A surface that mixes exposed hydrophobic side chains with charged ones poses a double problem: a binder has to cover the greasy patches without stranding the charges beside them. Here that surface belonged to a putative pre-16S rRNA nuclease from Planctomycetota. Nothing was measured, and every structure and outcome below is a computed prediction.

Target sequence: MARILGVDFGSRRVGLAVSDPSGRIASPLTTLEVPKNPSALLQLVLREARAWEAGEIVLGLPLNMDGSEGPQARRTREFGASLARAGGIPVRYWDERLSSHAAKDSLDQTGMSRDWKRSRIDTVAAAVILQSCLDALASSNNADEPPAEPAD

Starting sequence of the 92-residue minibinder: QEEEEEEEEEEEEIRKLLRALFRLLRKRIKELRRERRASDDDEEAREEYQEQENAALNFYEEHKEMYKEPGDDELDEAFEALLEFQAELAAQ

Structure prediction before any mutation:
């Protein structure tokens, strides 16, 4: 089984998470500062993917609340395409609305947090996104609904 | 006053993420336990999973009350400790 790398792509920072080898549990990993050179970011993410021997990348997709794609979602898809081409690793896009980290964008916009707090928030957000994806994959592999509560 | 309101909103979101991160630790402990049990015919793997499970349980038991309702002064410390520990577990 191969690990899965979770990526929370942002304009200033990129949060990373990694799964266990069986692809069930996400753990926060680190946050990368986006360098001036865009190709340098690509190589940094790919180096992490290779270091962890990831067989897949899950990339958070920041859709608008109505499900449409805005500028950030389009940039995310462009980055994902570059990752897939350069790394030869499958990229799966995961709807960020399926995790509860929408407040991350609000904190980024305020500019109030110290850089270290934002880095930690980004790292956790990546883990939450990845875990949401892993949970959904496990649910589609499980055929059963939860049992009805027993009568006492 | 405006700064205080923004700080409170930020702290509330950090607490929410901290709880999510602690929930991830609980999931990791259950996964380590499952892997240990599935390693009946590989004693070395079983011992490694047991070691990781014990470390994660000790961390969980030591910190679980702090994470239920951390004070404002404890948020940064709780975040850093939990992130560092989970990163260590992930490196296994």
């Amino acid at each position: 089984m191969a690990r899965i790398l979770g990526v929370d792509f942002g304009s200033r920072r990129v949060g990373l998470a990694v799964s266990d080898p069986s692809g069930r549990i996400a753990s926060p990993l680190t946050t990368l500062e986006v360098p001036k050179n865009p190709s340098a970011l690509l190589q940094l993410v790919l180096r992490e993917a290779r270091a962890w021997e990831a067989g897949e990348i899950v990339l958070g997709l920041p859709l608008n609340m109505d499900g449409s794609e805005g500028p950030q979602a389009r940039r995310t898809r462009e980055f994902g395409a570059s990752l897939a081409r350069a790394g030869g690793i499958p990229v799966r896009y995961w709807d960020e609305r399926l995790s509860s980290h929408a407040a991350k964008d609000s904190l980024d916009q305020t500019g109030m947090s110290r850089d270290w707090k934002r880095s930690r928030i980004d790292t956790v957000a990546a883990a939450v996104i990845l875990q949401s994806c892993l949970d959904a994959l496990a649910s589609s592999n499980n055929a059963d609904e939860p049992p009805a509560e027993p009568a006492d | 006053q405006e700064e205080e309101e923004e700080e409170e909103e930020e702290e509330e979101e950090i607490r929410k993420l901290l709880r999510a991160l602690f929930r991830l630790l609980r999931k990791r402990i259950k996964e380590l336990r499952r892997e240990r049990r599935a390693s009946d015919d590989d004693e070395e793997a079983r011992e490694e999973y047991q070691e990781q499970e014990n470390a994660a349980l000790n961390f969980y038991e030591e910190h679980k009350e702090m994470y239920k309702e951390p004070g404002d002064d404890e948020l940064d410390e709780a975040f850093e400790a939990l992130l560092e520990f989970q990163a260590e577990l992930a490196a296994q």

The binder engaged through helices 1 and 3. On helix 1, L17 and L21 covered target V124, while E31 paired with target R24 but lay near the like-charged target D20. On helix 3, F79 and L83 rested against target R120 and V124, and D76 and E80 formed salt bridges with target K117 and R120, respectively.

The first mutant combined E9I, E10D and A78L, and its predicted binding strength was higher than that of the starting design. None of the new side chains held a steady contact, and position 10 let go of target L107, although binder A90 and A91 now reached target W52. No single substitution could be credited, and all were kept in the current lead.

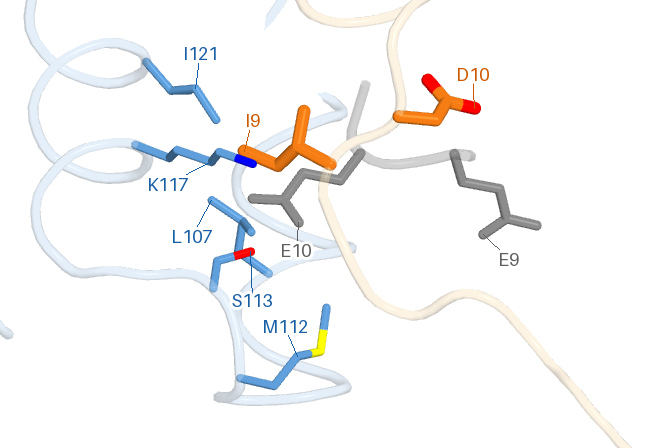
E10D and E9I near target L107, K117 and I121, with old side chains gray, new ones orange and target residues blue. Here and below, any dashes link polar atoms that lie close in one sampled model; the text counts only contacts that most of the models share.

E8S, D76I, E80Y and A90D together likely made a looser binder than the current lead. Position 76 left target W116, Y80 lay against target R120 without the former salt bridge, and D90 hydrogen-bonded to target S27 in place of alanine's contacts with target R3 and W52. The pose shifted. Losing acids beside a basic patch was a plausible cost, though not an isolated one.

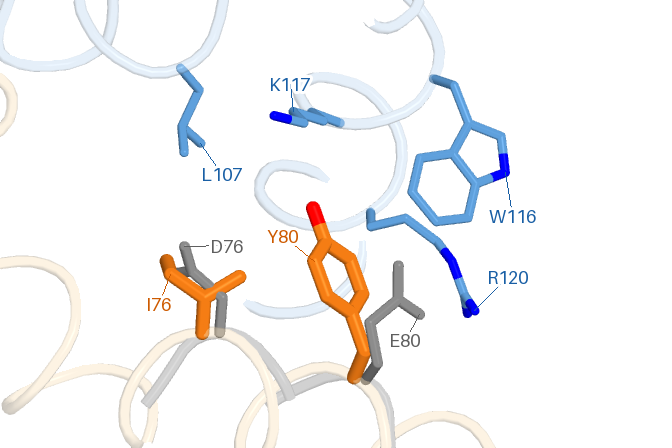
E80Y and D76I by target W116, K117 and R120, with the old binder laid onto the new pose.

With R19N, the binder was expected to bind more tightly. Neither side chain made steady contact with the target, and the only differences elsewhere were lost contacts, so the interface offered no explanation. N19 was carried forward.

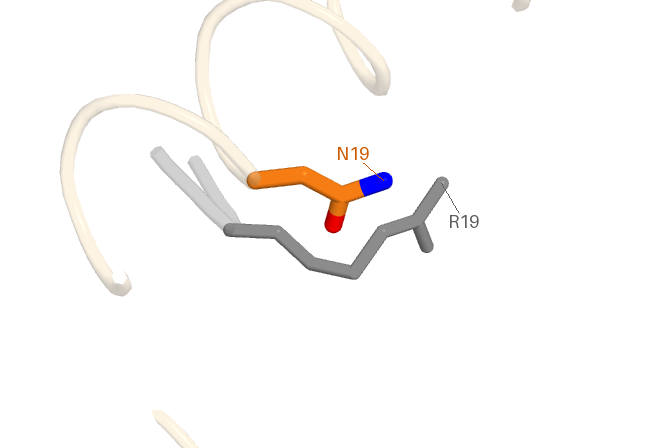
R19N, with no target residue near enough to draw.

Modelled binding for the A90M mutant was weaker than for the current lead. Methionine reached target V18, S27, L29 and W52, but the backbone hydrogen bond to target R3 disappeared and the pose moved, as had happened with D90. This suggested that only a small residue let the helix end sit properly.

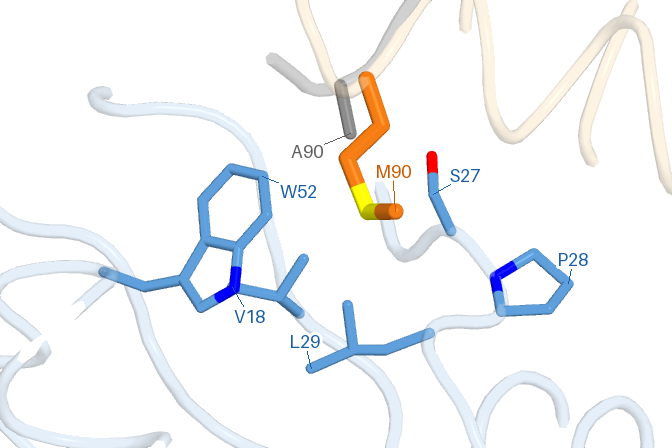
A90M among target V18, S27, L29 and W52.

F79Y likely loosened binding. Phenylalanine had lain against target R120 and V124, whereas tyrosine left V124 and hydrogen-bonded to the backbone of target R120 and I121. Burying a hydroxyl means stripping away its water, a cost these bonds may not have repaid.

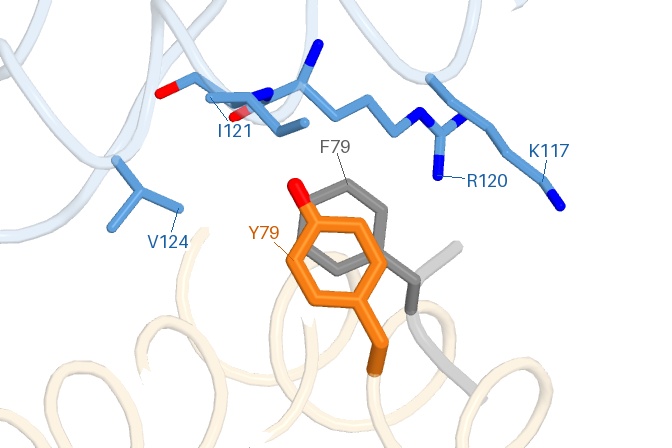
F79Y beside target R120, I121 and V124.

With E7D, the binder was expected to hold just as tightly, and the current lead stayed. Glutamate had formed salt bridges with target R114 and K117, while the shorter aspartate only grazed R114. Exposed ion pairs compete with water, which may be why these seemed dispensable.

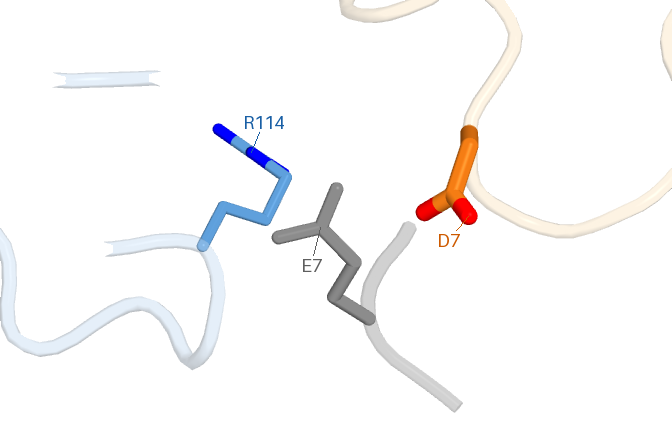
E7D near target R114, with the old binder superimposed on the new pose.

Predicted binding for the mutant carrying E6A, L21F, E31D and A91L fell far below the current lead's. The complex could not be placed reliably, leaving no new contacts to interpret. A bulky ring might have crowded L21's seat on target P28 and V124, or a shorter acid might have disturbed the pairing with target R24, but the causes were inseparable.

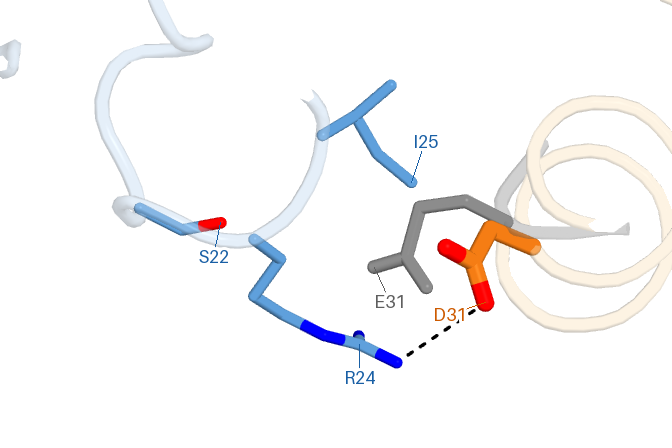
E31D near target S22, R24 and I25.

E6D with E31L likely left binding neither tighter nor looser, and neither was kept. Position 6 gave up only a glancing touch on target R114. L31 still lay on target I25 but lost both the attraction to target R24 and the repulsion from target D20, effects that may have cancelled.

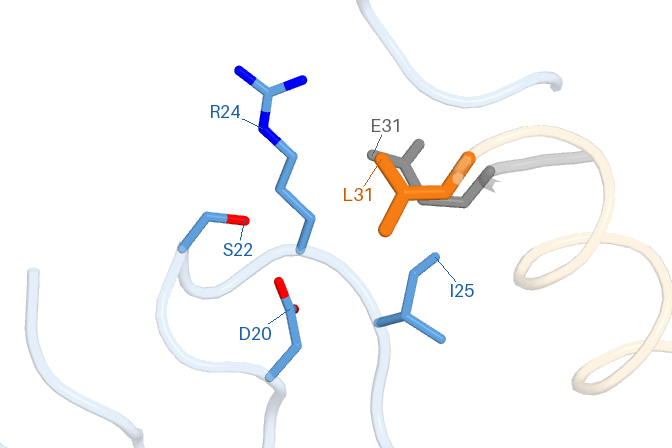
E31L beside target D20, R24 and I25.

With A91R, predicted binding was just as tight, so alanine remained. The pose shifted, but arginine leaned on target W52 as alanine had, and its extra length and charge found no new partner.

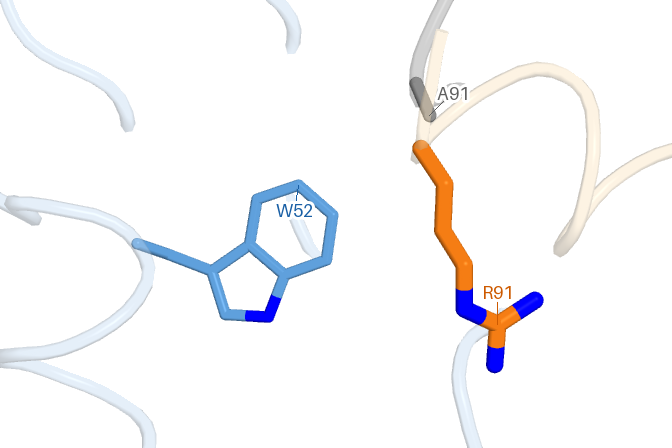
A91R against target W52.

Computed binding strength for the E31H mutant rose above the current lead's. Histidine kept the contact with target I25 and, although it gave up the salt bridge to target R24, replaced the repulsion from target D20 with a hydrogen bond. Binder R28 also bonded to target S27, but it had done so with L31 without benefit. Partnering D20 was therefore the likelier source of the gain, and H31 was retained.

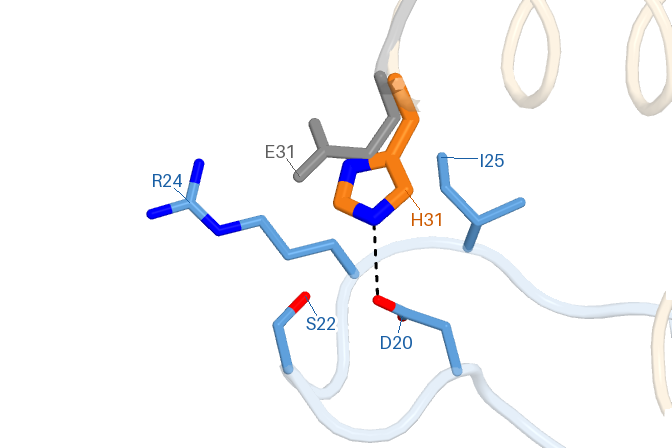
E31H among target D20, S22, R24 and I25.

E12R, E35K, F79I and E80D likely made a tighter binder, and this mutant became the current lead. R12 had no steady partner and K35 merely brushed target S22. I79 exchanged target V124 for W116 while staying on target R120, and D80 preserved the salt bridge to R120. In the shifted pose, target K117 paired with binder D10 instead of D76. The credit belonged to the set as a whole.

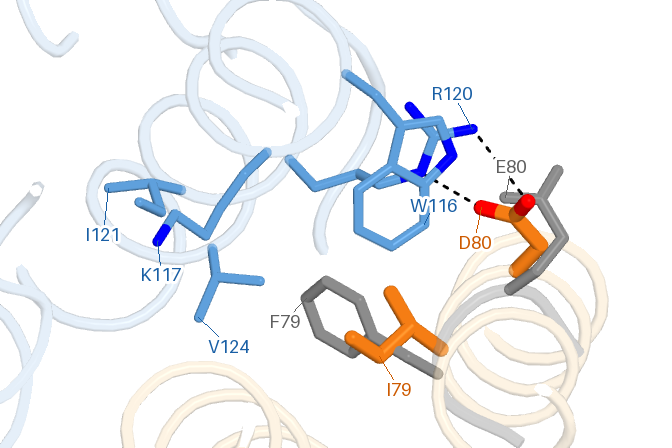
F79I and E80D near target W116, R120 and V124.

With I9E, D10E and G71P, the binder was expected to bind about as well as before, and the set was dropped. Positions 9 and 71 made no steady contacts in either form. E10 added some packing against target K117 and kept the salt bridge, so either acid seemed to serve.

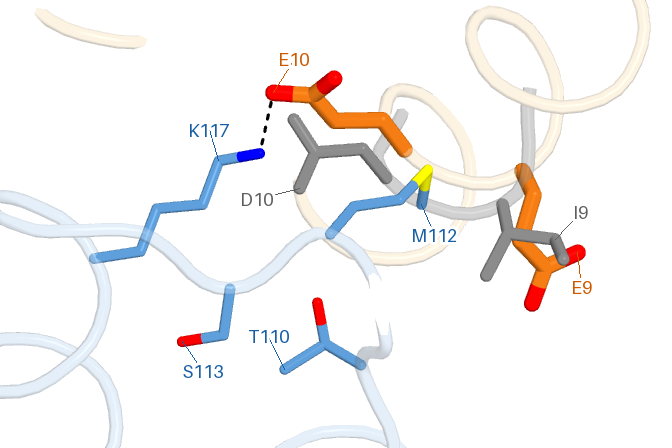
D10E and I9E near target T110, S113 and K117.

Modelled affinity for the K27L mutant was level with the current lead's, and lysine stayed. Leucine still rested on target Q131 but could not pair with target D135, implying that this salt bridge contributed little overall.

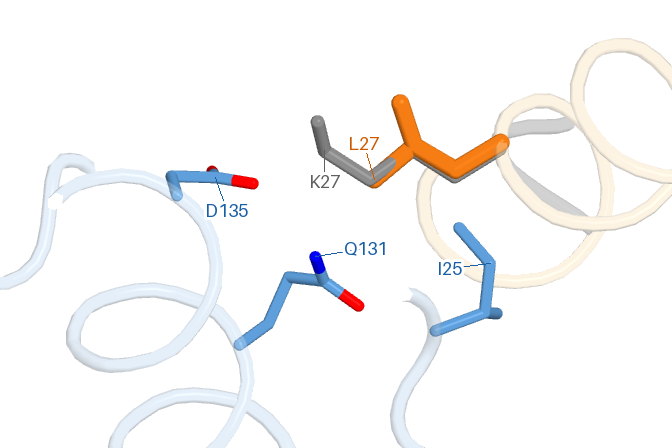
K27L beside target Q131 and D135.

I9L with E13K likely neither tightened nor loosened binding, and was not adopted. Previously disengaged, position 9 now touched target G111. Where E13 had only skimmed the target, K13 formed a salt bridge with target D108, bonded to the backbone of target D108 and T110, and lay against target M112. The added contacts may only have offset the cost of desolvating and ordering a lysine.

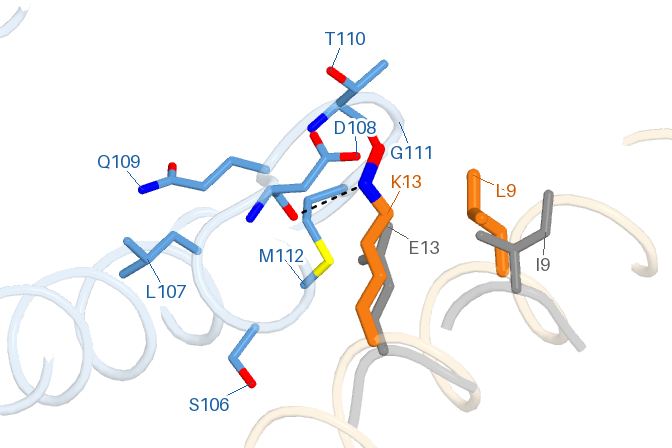
E13K and I9L by target D108, T110, G111 and M112.

With L17D, H31A and D40A, the binder was expected to bind less tightly. Position 17 lost target L107 and R120 and now pressed a carboxylate against the nonpolar target I121 and V124. A31 could not hydrogen-bond to target D20, position 40 remained out of contact, and the pose shifted. Either interface substitution could have caused the decline.

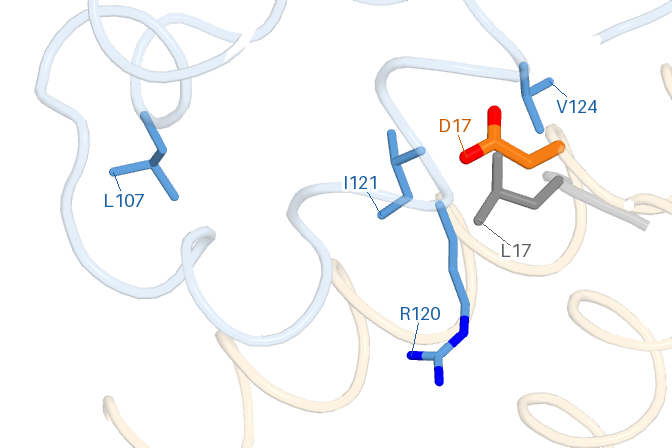
L17D among target L107, R120, I121 and V124.

Predicted binding strength for the mutant with E13I and I14S exceeded the current lead's, and both were carried forward. Isoleucine replaced glutamate's glancing contacts with packing on target T110, K117 and I121, while S14 hydrogen-bonded to K117 where I14 had lacked a steady partner. Binder K16 also bonded to target S106, and D76 regained its salt bridge with K117. The pair plausibly suited both the greasy stem and the polar tip of that lysine.

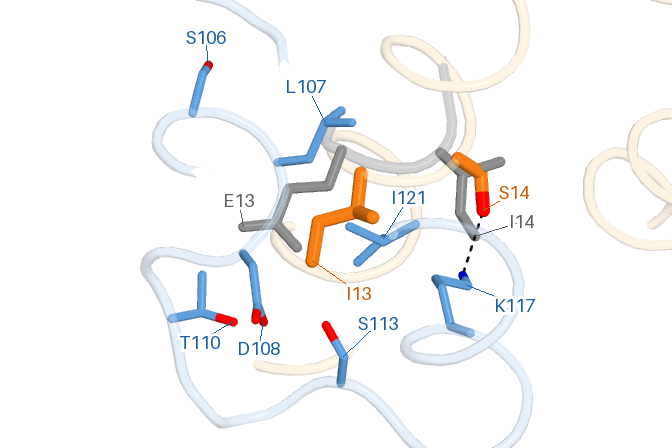
E13I and I14S near target T110, K117 and I121.

Q86F, A87V and A91K together likely left binding unchanged, so the current lead stood. F86 settled onto target S27 and P28, which glutamine had only brushed, V87 moved from grazing P28 to resting on target L29, and K91 stayed on target W52. Binder K16 lost its bond to target S106, and the extra hydrophobic coverage brought no apparent net gain.

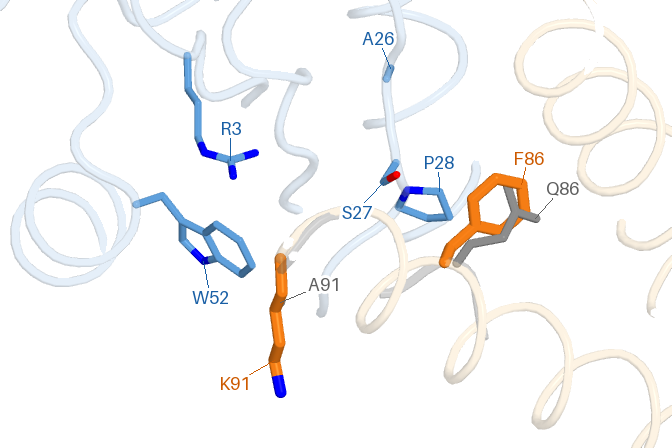
Q86F and A91K near target S27, P28 and W52.

With L83Y, the binder was expected to bind less tightly. Tyrosine kept leucine's contacts with target P28 and R120, added target T123 and V124, and hydrogen-bonded to T123. However, binder I79 came off R120, and binder D10 and I13 lost some of their hold on target K117. The larger ring may have wedged its neighbors away.

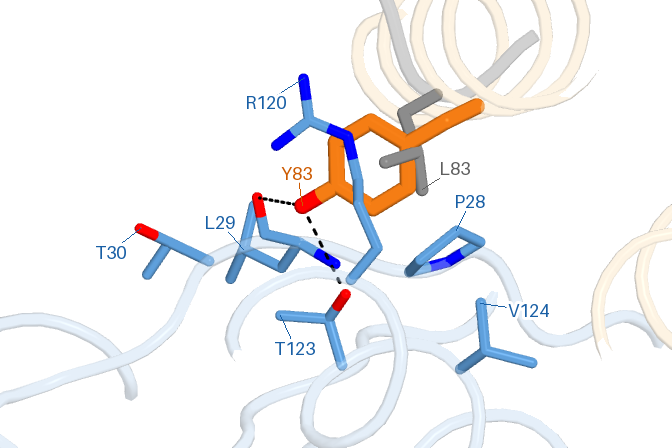
L83Y among target P28, R120, T123 and V124.

The best design overall thus carried E9I, E10D, E12R, E13I, I14S, R19N, E31H, E35K, A78L, F79I and E80D. It was predicted to bind far better than the start, with a confidently modelled interface.

Final sequence: QEEEEEEEIDERISRKLLNALFRLLRKRIKHLRRKRRASDDDEEAREEYQEQENAALNFYEEHKEMYKEPGDDELDELIDALLEFQAELAAQ

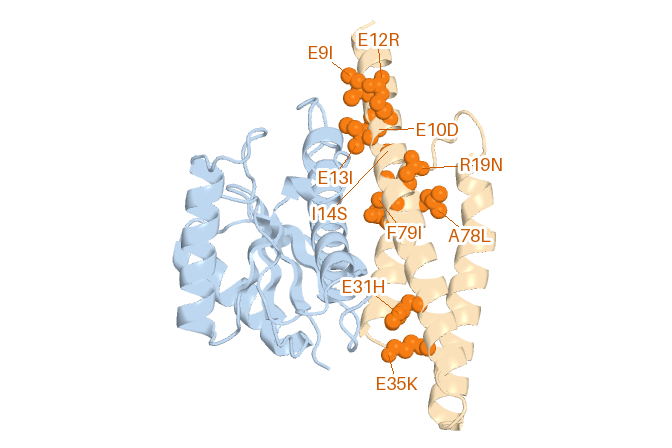
The final complex, with the target pale blue, the binder pale orange and side chains that differ from the start shown as orange spheres.

For this target, the predictions favored aliphatic side chains at binder positions 13, 17, 21, 79 and 83, covering the patch around target I121 and V124 and the stems of target K117 and R120. Around that core they favored acids at 10, 76 and 80 for those basic residues, with serine at 14 beside K117, although these were only varied in combinations. Clearer support existed for histidine at 31, facing target D20, and for alanine at 90, near target R3 and W52. Positions 7, 27 and 91 tolerated change. The predictions argued against tyrosine at 79 or 83 and bulk at 90, and less certainly against a charge at 17 or removing the acids at 76 and 80.